# Fitting a minibinder to a bacterial cytoskeletal protein

How do you hold on to a stretch of protein that is oily, charged and polar all at once? The site we are looking at runs along two strands and the loop between them. It mixes hydrophobic side chains with arginines and backbone groups, and a partner has to accommodate them all. It belongs to a polymer-forming cytoskeletal protein from a Leptospiraceae bacterium.

Here is the target, which may be one domain of that protein: MYESKKFTKLGKSLTISDNQITVDEDLFIDCNVNASRIEANNKTIVIGENATVTGEIHGRVVQIIGKLTGNVNADHLIQIEETAELHGDVAAPLIKLASRCRFYGQINYT

And here is our starting binder, 75 residues long: GKPVEILSPEQTPEQVLSHLMAQMMQAKQEYGGKVKLEFEVEEGVSKEIIRAVVEYLEKNLPEQKEAIEQLKKYL

Computed backbone of the complex, before any changes:
Amino acid sequence: MYESKKFTKLGKSLTISDNQITVDEDLFIDCNVNASRIEANNKTIVIGENATVTGEIHGRVVQIIGKLTGNVNADHLIQIEETAELHGDVAAPLIKLASRCRFYGQINYT
Amino acid sequence: GKPVEILSPEQTPEQVLSHLMAQMMQAKQEYGGKVKLEFEVEEGVSKEIIRAVVEYLEKNLPEQKEAIEQLKKYL
């Protein structure tokens, strides 16, 4: 009955236009994506362990397990996991860095 | 837990210190301040970065004696 967070699903809330992706649901990305912007309106974005993503990321919560190039803005929390590699700046009220994470950017608490 | 900070030649001293500060605030909240820091130093890391970390640890976290001794070997 419940959907796994290890899938990428195209639903009614998804909009793809001019290299931008917008959804109104939780988004789990576990594949390679090259976009200008990926936005989950008031939802969670997970960059999975098998993902290499390029683009500007915006959500309520952003969890980074895989590889991301681009800046991250979260309305609540950014969590950078130990397997992560992030090139870009992060901005959120709460930012958590895991042991051994590879983060190359500035931290901006909002 | 046992936080490990990777020091890389791509970082600036400002980035390294801000990440270390964030890690320590986080560790104190999660583990009650009984945290042993470890560092992995990548090839090509400048002595400026190493010195900045050692100075921060000696001033703010002198109990991290093993980490301080480890890093001083790179100076």

Every structure and every outcome here comes from computer prediction, and none has been measured.

The binder meets the target with two strands, a loop and its first helix. Each variant is compared with the baseline, the best design up to that point. Substitutions are always in the binder, and every residue I mention numbered above 75 is the target's.

## 1. Ser8Pro

We begin with Ser8Pro, which is predicted to bind more weakly. Ser8 sits in a binder loop, just brushing the target's Arg102 and Tyr104. Proline removes a hydroxyl and restricts the backbone, and this variant cannot be placed reliably on the target. Such faint original contacts do little to explain why.

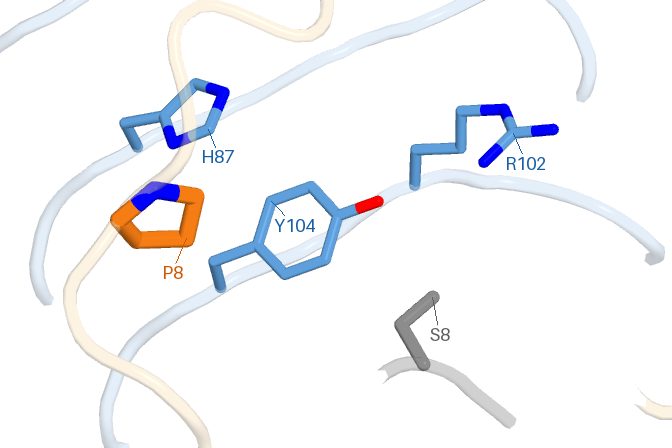
Ser8Pro, overlaid on the earlier pose near His87, Arg102 and Tyr104, with the old side chain gray, the new one orange and target residues blue. In every panel, a dashed line is a polar contact in that particular model; the text counts only contacts that most of the models share.

## 2. Gln15Trp and Ala22Val

With Gln15Trp and Ala22Val, the modelled interface deteriorates. Both lie in the first helix, where Gln15 rests against the target's Gly105 and Ala22 grazes Leu97, Ile107 and Tyr109. The variant has no dependable binding position. Both replacements are bulkier, so crowding is plausible at either site.

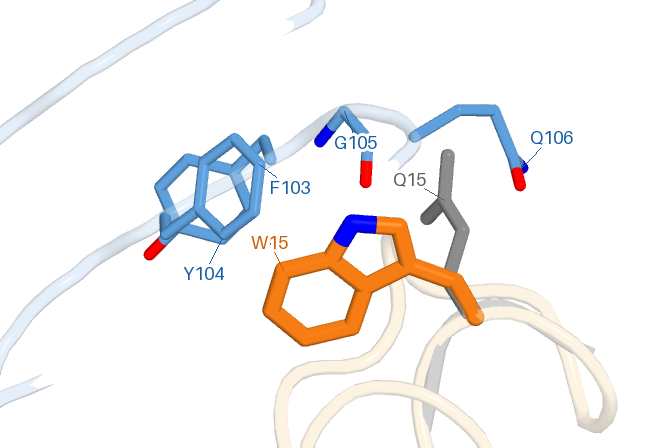
Gln15Trp, overlaid on the earlier pose beside target residues Phe103 to Gln106.

## 3. Glu10Ser and Ala22Trp

Glu10Ser with Ala22Trp is inferior by the score. In the baseline, the loop residue Glu10 leans on the target's Tyr104, and serine has less reach. Tryptophan could suit the hydrophobic neighbors of position 22, but may simply be too big. The placement becomes uncertain, so we cannot check either idea.

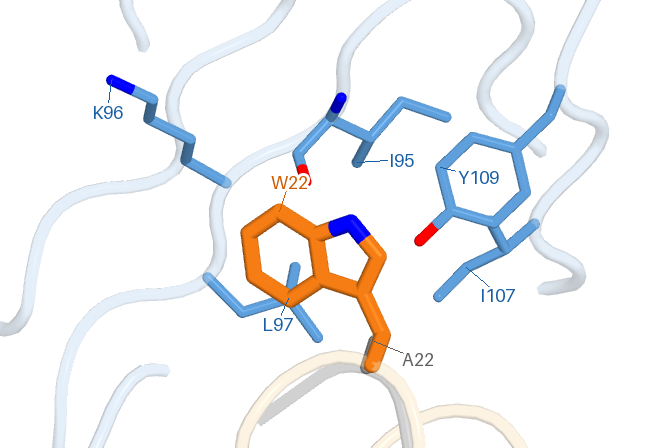
Ala22Trp, overlaid on the earlier pose among target residues Ile95, Lys96, Leu97, Ile107 and Tyr109.

## 4. Glu10Tyr and Glu14Asp

Glu10Tyr and Glu14Asp leave the score about where it was. A tyrosine could in principle replace Glu10's contact with the target's Tyr104, while aspartate keeps the charge of helix residue Glu14, which only skims Gln106. The model settles on no clear arrangement, however, and we keep the starting design.

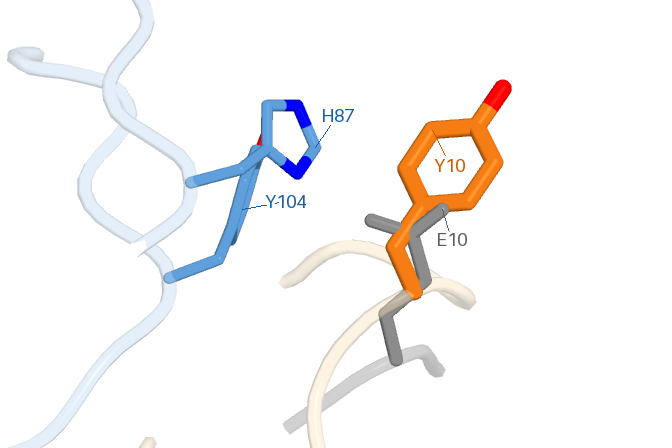
Glu10Tyr, shown with the target's His87 and Tyr104.

## 5. Gln15Ile and Ala22Glu

The combination of Gln15Ile and Ala22Glu is predicted to be damaging, and its docking is unresolved. Isoleucine takes away the amide beside the target's Gly105, and glutamate brings a charge toward Leu97 and Ile107. Burying an unpaired charge is usually costly, though either substitution could be responsible.

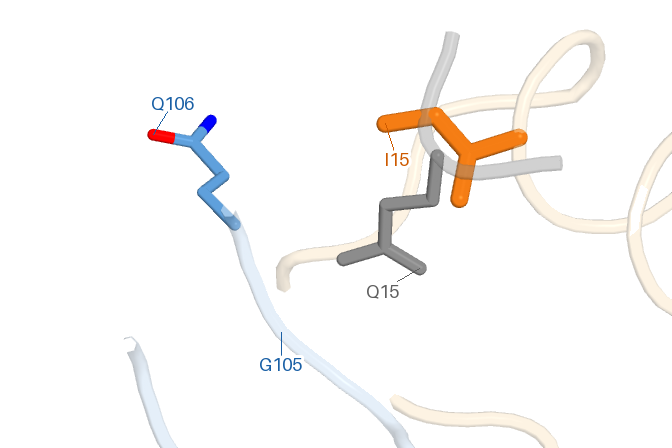
Gln15Ile next to the target's Gly105 and Gln106.

## 6. Glu40Leu

Glu40Leu, on its own, is predicted to weaken binding. From the binder's second strand, Glu40 forms a salt bridge with the target's Arg100. Leucine is similar in size but cannot pair with a positive charge, which likely explains why no trustworthy complex emerges.

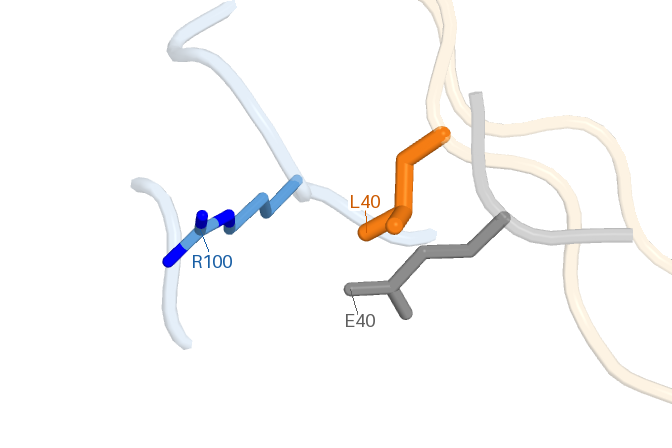
Glu40Leu and the target's Arg100.

## 7. Glu40Phe

Put in Glu40Phe, and the modelled interface also gets worse. An aromatic ring can stack against arginine, but we see no reliable arrangement in which it does so with the target's Arg100. Two different hydrophobic replacements now suggest that the carboxylate is what matters here.

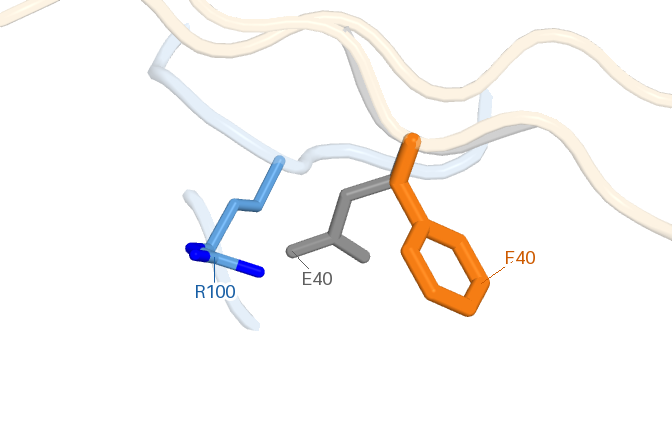
Glu40Phe, overlaid on the earlier pose beside the target's Arg100.

## 8. Gln15Asn and Gln23Leu

Gln15Asn with Gln23Leu is predicted to bind more tightly. Asparagine, one carbon shorter than glutamine, stays against the target's Gly105 and adds a hydrogen bond to Gln106. Further along the helix, Leu23 gives up the glutamine's hydrogen bond to the Ala98 backbone but still touches Leu97, a natural hydrophobic partner.

The gain could come from a better placed amide, a better hydrophobic match, or both. We carry both substitutions into the new baseline.

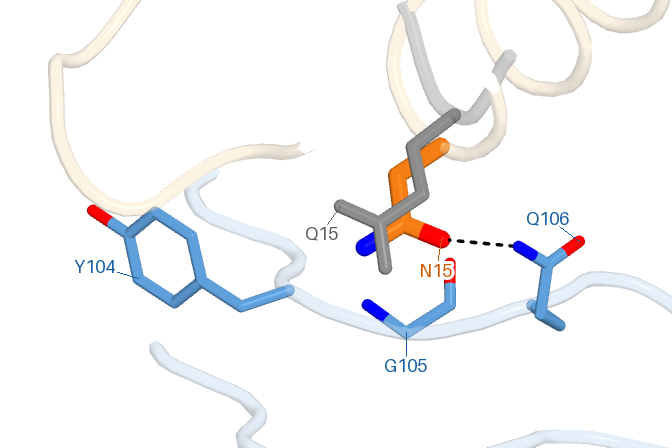
Gln15Asn alongside the target's Tyr104, Gly105 and Gln106.

## 9. Gln11Arg

Gln11Arg is predicted to bind much more weakly. Gln11, in the binder's loop, lies against the target's Tyr104, and with arginine the binder's position is no longer well defined. Perhaps the longer side chain does not fit, or its charge is unwelcome on a face that already carries Arg100 and Arg102.

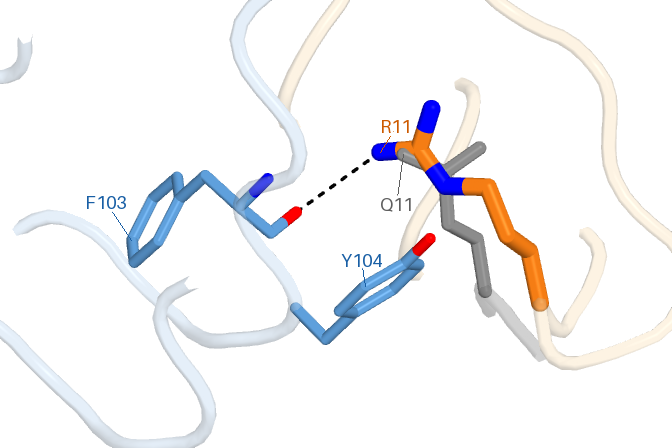
Gln11Arg near the target's Phe103 and Tyr104.

## 10. Asn15Leu and Glu40Arg

With Asn15Leu and Glu40Arg, the modelled interface deteriorates sharply. Leucine cannot make Asn15's hydrogen bond to the target's Gln106, and arginine puts a like charge where the partner of Arg100 used to be. No convincing complex remains. The reversal fits what we saw at position 40, although the two effects cannot be separated.

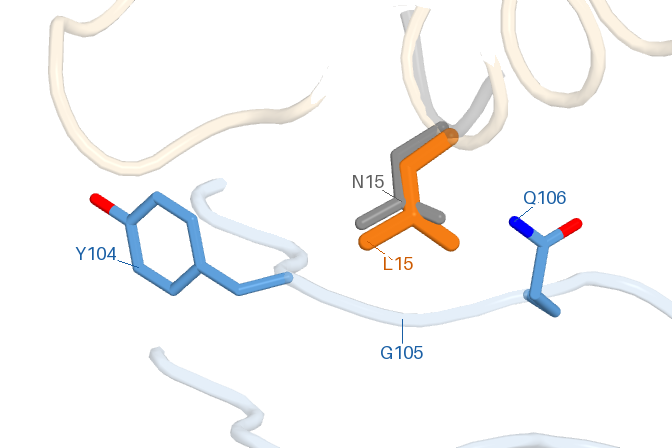
Asn15Leu, overlaid on the earlier pose by the target's Tyr104, Gly105 and Gln106.

## 11. Ser18Asp and Ala22Gly

Ser18Asp plus Ala22Gly is far inferior by the score, with the binding geometry left in doubt. Ser18 lightly meets the target's Gly105, Gln106 and Ile107, where aspartate would have no positive partner. Ala22 now sits against Leu97, so glycine removes a contacting methyl group and may loosen the helix too.

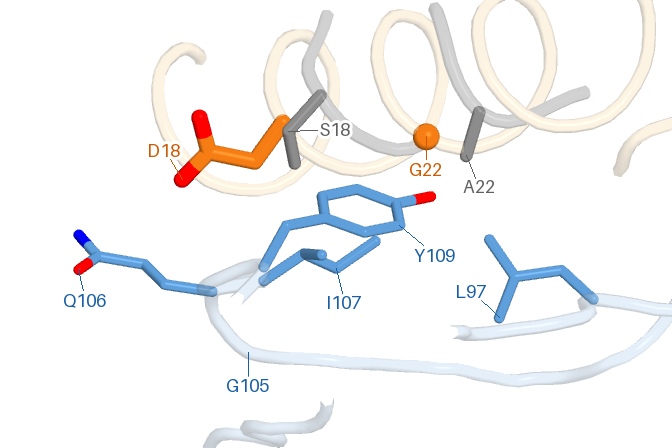
Ser18Asp and Ala22Gly, with target residues Leu97, Gly105, Gln106, Ile107 and Tyr109.

## 12. His19Gln and Met25Leu

His19Gln and Met25Leu together are predicted to be severely damaging. His19, on the helix, touches the target's Leu97, Phe103 and Ile107 and hydrogen bonds to the Gly105 backbone, while Met25 lies against Tyr109. Glutamine lacks the flat ring, and leucine lacks methionine's flexible reach. Either loss might be why the model cannot seat this variant securely.

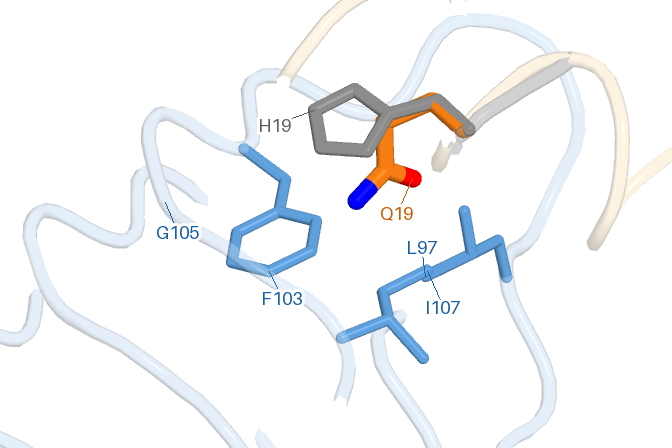
His19Gln, overlaid on the earlier pose among the target's Leu97, Phe103, Gly105 and Ile107.

## 13. Asn15Asp and Glu42Arg

For Asn15Asp with Glu42Arg, predicted binding is far weaker and the placement unreliable. Aspartate keeps asparagine's shape beside the target's Gly105 and Gln106 but loses its hydrogen bond donor. Glu42, on the second strand, forms a salt bridge with Arg102, which arginine would replace with repulsion. Both are reasonable suspects.

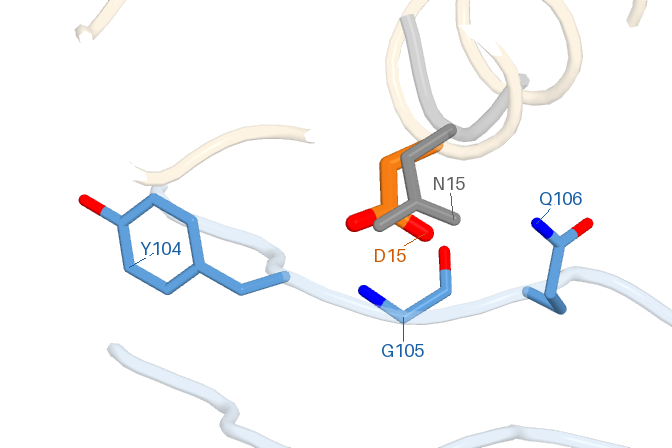
Asn15Asp, overlaid on the earlier pose near the target's Tyr104, Gly105 and Gln106.

## 14. Ile6Thr and Leu23Ala

The modelled interface suffers greatly under Ile6Thr and Leu23Ala. Ile6, in the first strand, lies against the target's Arg100 and Arg102, and Leu23 meets Leu97. Remember that arginine has a hydrocarbon stem that can welcome an oily neighbor. Both substitutions trim hydrophobic surface, which may be why no firm docking is found.

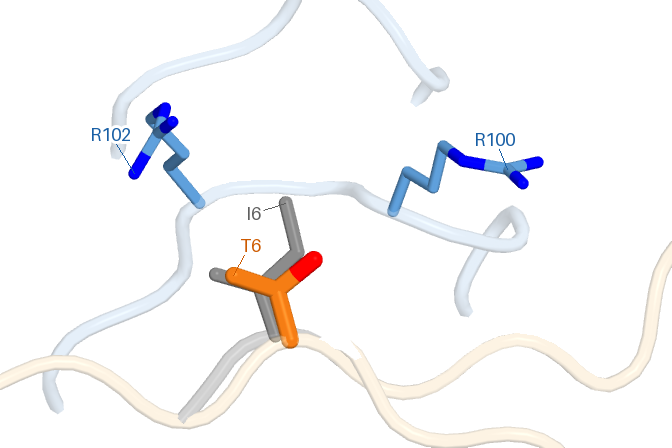
Ile6Thr, overlaid on the earlier pose beside the target's Arg100 and Arg102.

## 15. Glu14Ser and His19Trp

Glu14Ser with His19Trp scores far below the baseline. Glu14 has only a glancing contact with the target's Gln106, so the more natural suspect is tryptophan, whose double ring may overfill the space by Leu97, Phe103 and Ile107. With two substitutions and no credible bound structure, that remains an inference.

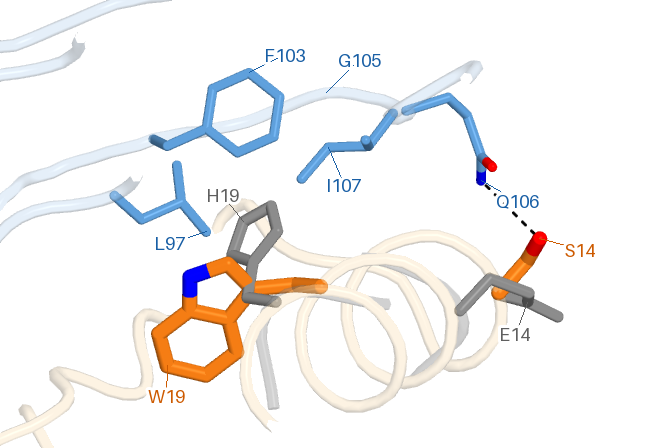
Glu14Ser and His19Trp, with target residues Leu97, Phe103, Gly105, Gln106 and Ile107.

## 16. Glu5Met

Glu5Met is predicted to bind much more tightly. Yet neither glutamate nor methionine at this first-strand position makes a lasting contact with the target. Elsewhere, the binder's Ser18 gains a hydrogen bond to the Ile107 backbone, while His19 loses its contacts with Leu97 and Ile107 and its bond to Gly105.

The effect seems indirect, perhaps a change in how the binder settles, and the contacts do not account for its size. Met5 joins the baseline.

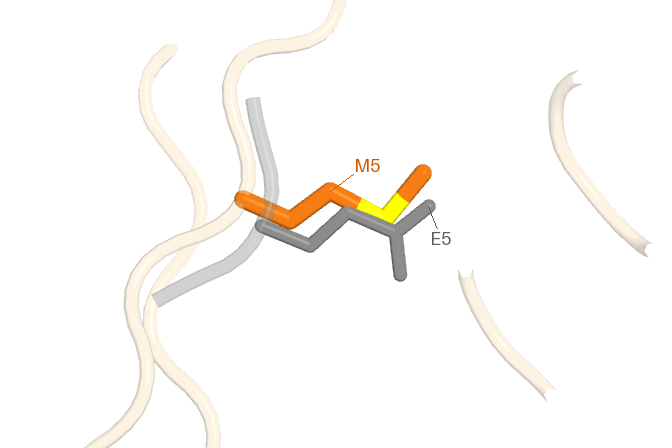
Glu5Met, with no target residue close enough to be drawn.

## 17. Ser8Pro and Ile49Val

Ser8Pro, paired with Ile49Val, is predicted to be advantageous. In this baseline Ser8 already rests against the target's Tyr104, and proline keeps that contact. Position 49, in the second helix, has no steady target contact before or after. The binder's Gln11 trades its Tyr104 contact for a hydrogen bond to the Phe103 backbone, and Glu40 nestles against Arg100.

Recall that Ser8Pro alone was unfavorable in the starting design. Proline may suit the loop as it now sits, or Val49 may supply the benefit. Both go forward.

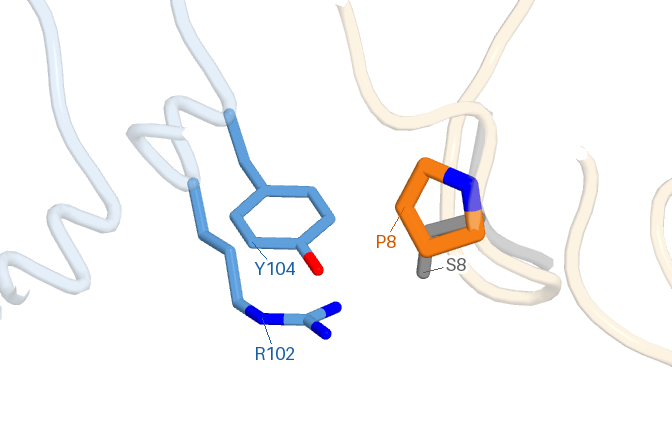
Ser8Pro beside the target's Arg102 and Tyr104.

## 18. Pro3Leu and Gln29Glu

With Pro3Leu and Gln29Glu, the design is inferior by the score. Leu3, in a loop, makes fuller contact with the target's Ser99 than proline did, while helix position 29 has no persistent target contact either way. The binder's His19 regains Leu97, and Leu23 reaches Ser99.

But Val4 loses its backbone-to-backbone hydrogen bond with Arg100, Ser18 eases away from Gln106, and Glu40 fits less snugly against Arg100. These losses apparently outweigh the new contacts, so the baseline stands.

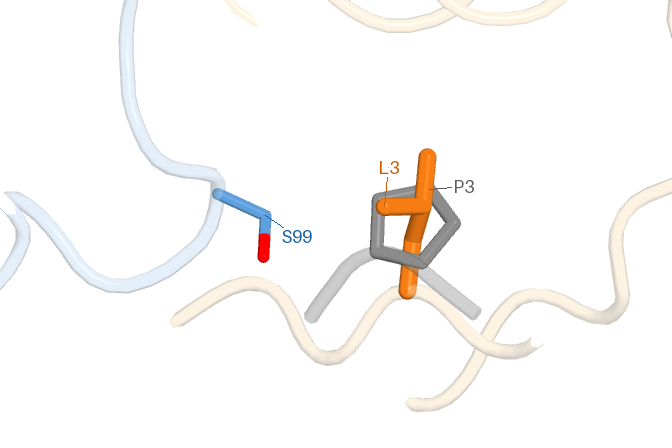
Pro3Leu next to the target's Ser99.

## What this target asks of a binder

The best design overall is variant 17, carrying Glu5Met, Ser8Pro, Gln15Asn, Gln23Leu and Ile49Val. Its interface is modelled with confidence, and it is predicted to bind much more tightly than the starting design.

Here is its sequence: GKPVMILPPEQTPENVLSHLMALMMQAKQEYGGKVKLEFEVEEGVSKEVIRAVVEYLEKNLPEQKEAIEQLKKYL

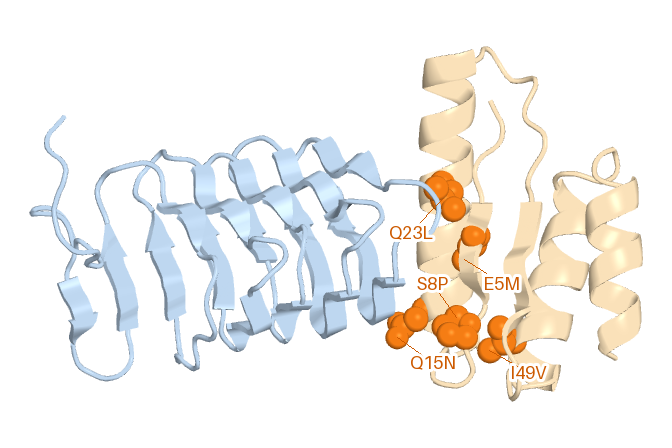
The whole final complex, with the target pale blue, the binder pale orange and the side chains that differ from the start as orange spheres.

Around the target's arginines, the predictions favor acidic partners, Glu40 for Arg100 and Glu42 for Arg102, with hydrophobic Val4 and Ile6 alongside. Val4 also bonds through its backbone to Ser99 and Arg100.

Along the target's Phe103 to Ile107, they favor neutral, modestly sized hydrogen bonders. The binder's Gln11 reaches the Phe103 backbone, Asn15 bonds to Gln106, and Ser18 to the Ile107 backbone. The backbone of Glu14 also bonds to Gln106.

The remaining contacts call for well-sized packing partners: Pro8 at Tyr104, His19 at Phe103, little Ala22 at Ile107 and Met25 at Tyr109. Gln26, never varied, meets Lys96 and bonds to the Leu97 backbone. Met5, Leu23 and Val49 belong to the favored design without being among its steady contacts.

The predictions argue most directly against hydrophobic replacements for Glu40 and against arginine at position 11. On the less certain evidence of paired substitutions, they also discourage charge reversal at 40 or 42, bulky or charged residues at 15, acid at 18, replacing His19 or Ala22, trimming hydrophobic side chains at 6 and 23, and gaining side-chain contact at the expense of a backbone hydrogen bond.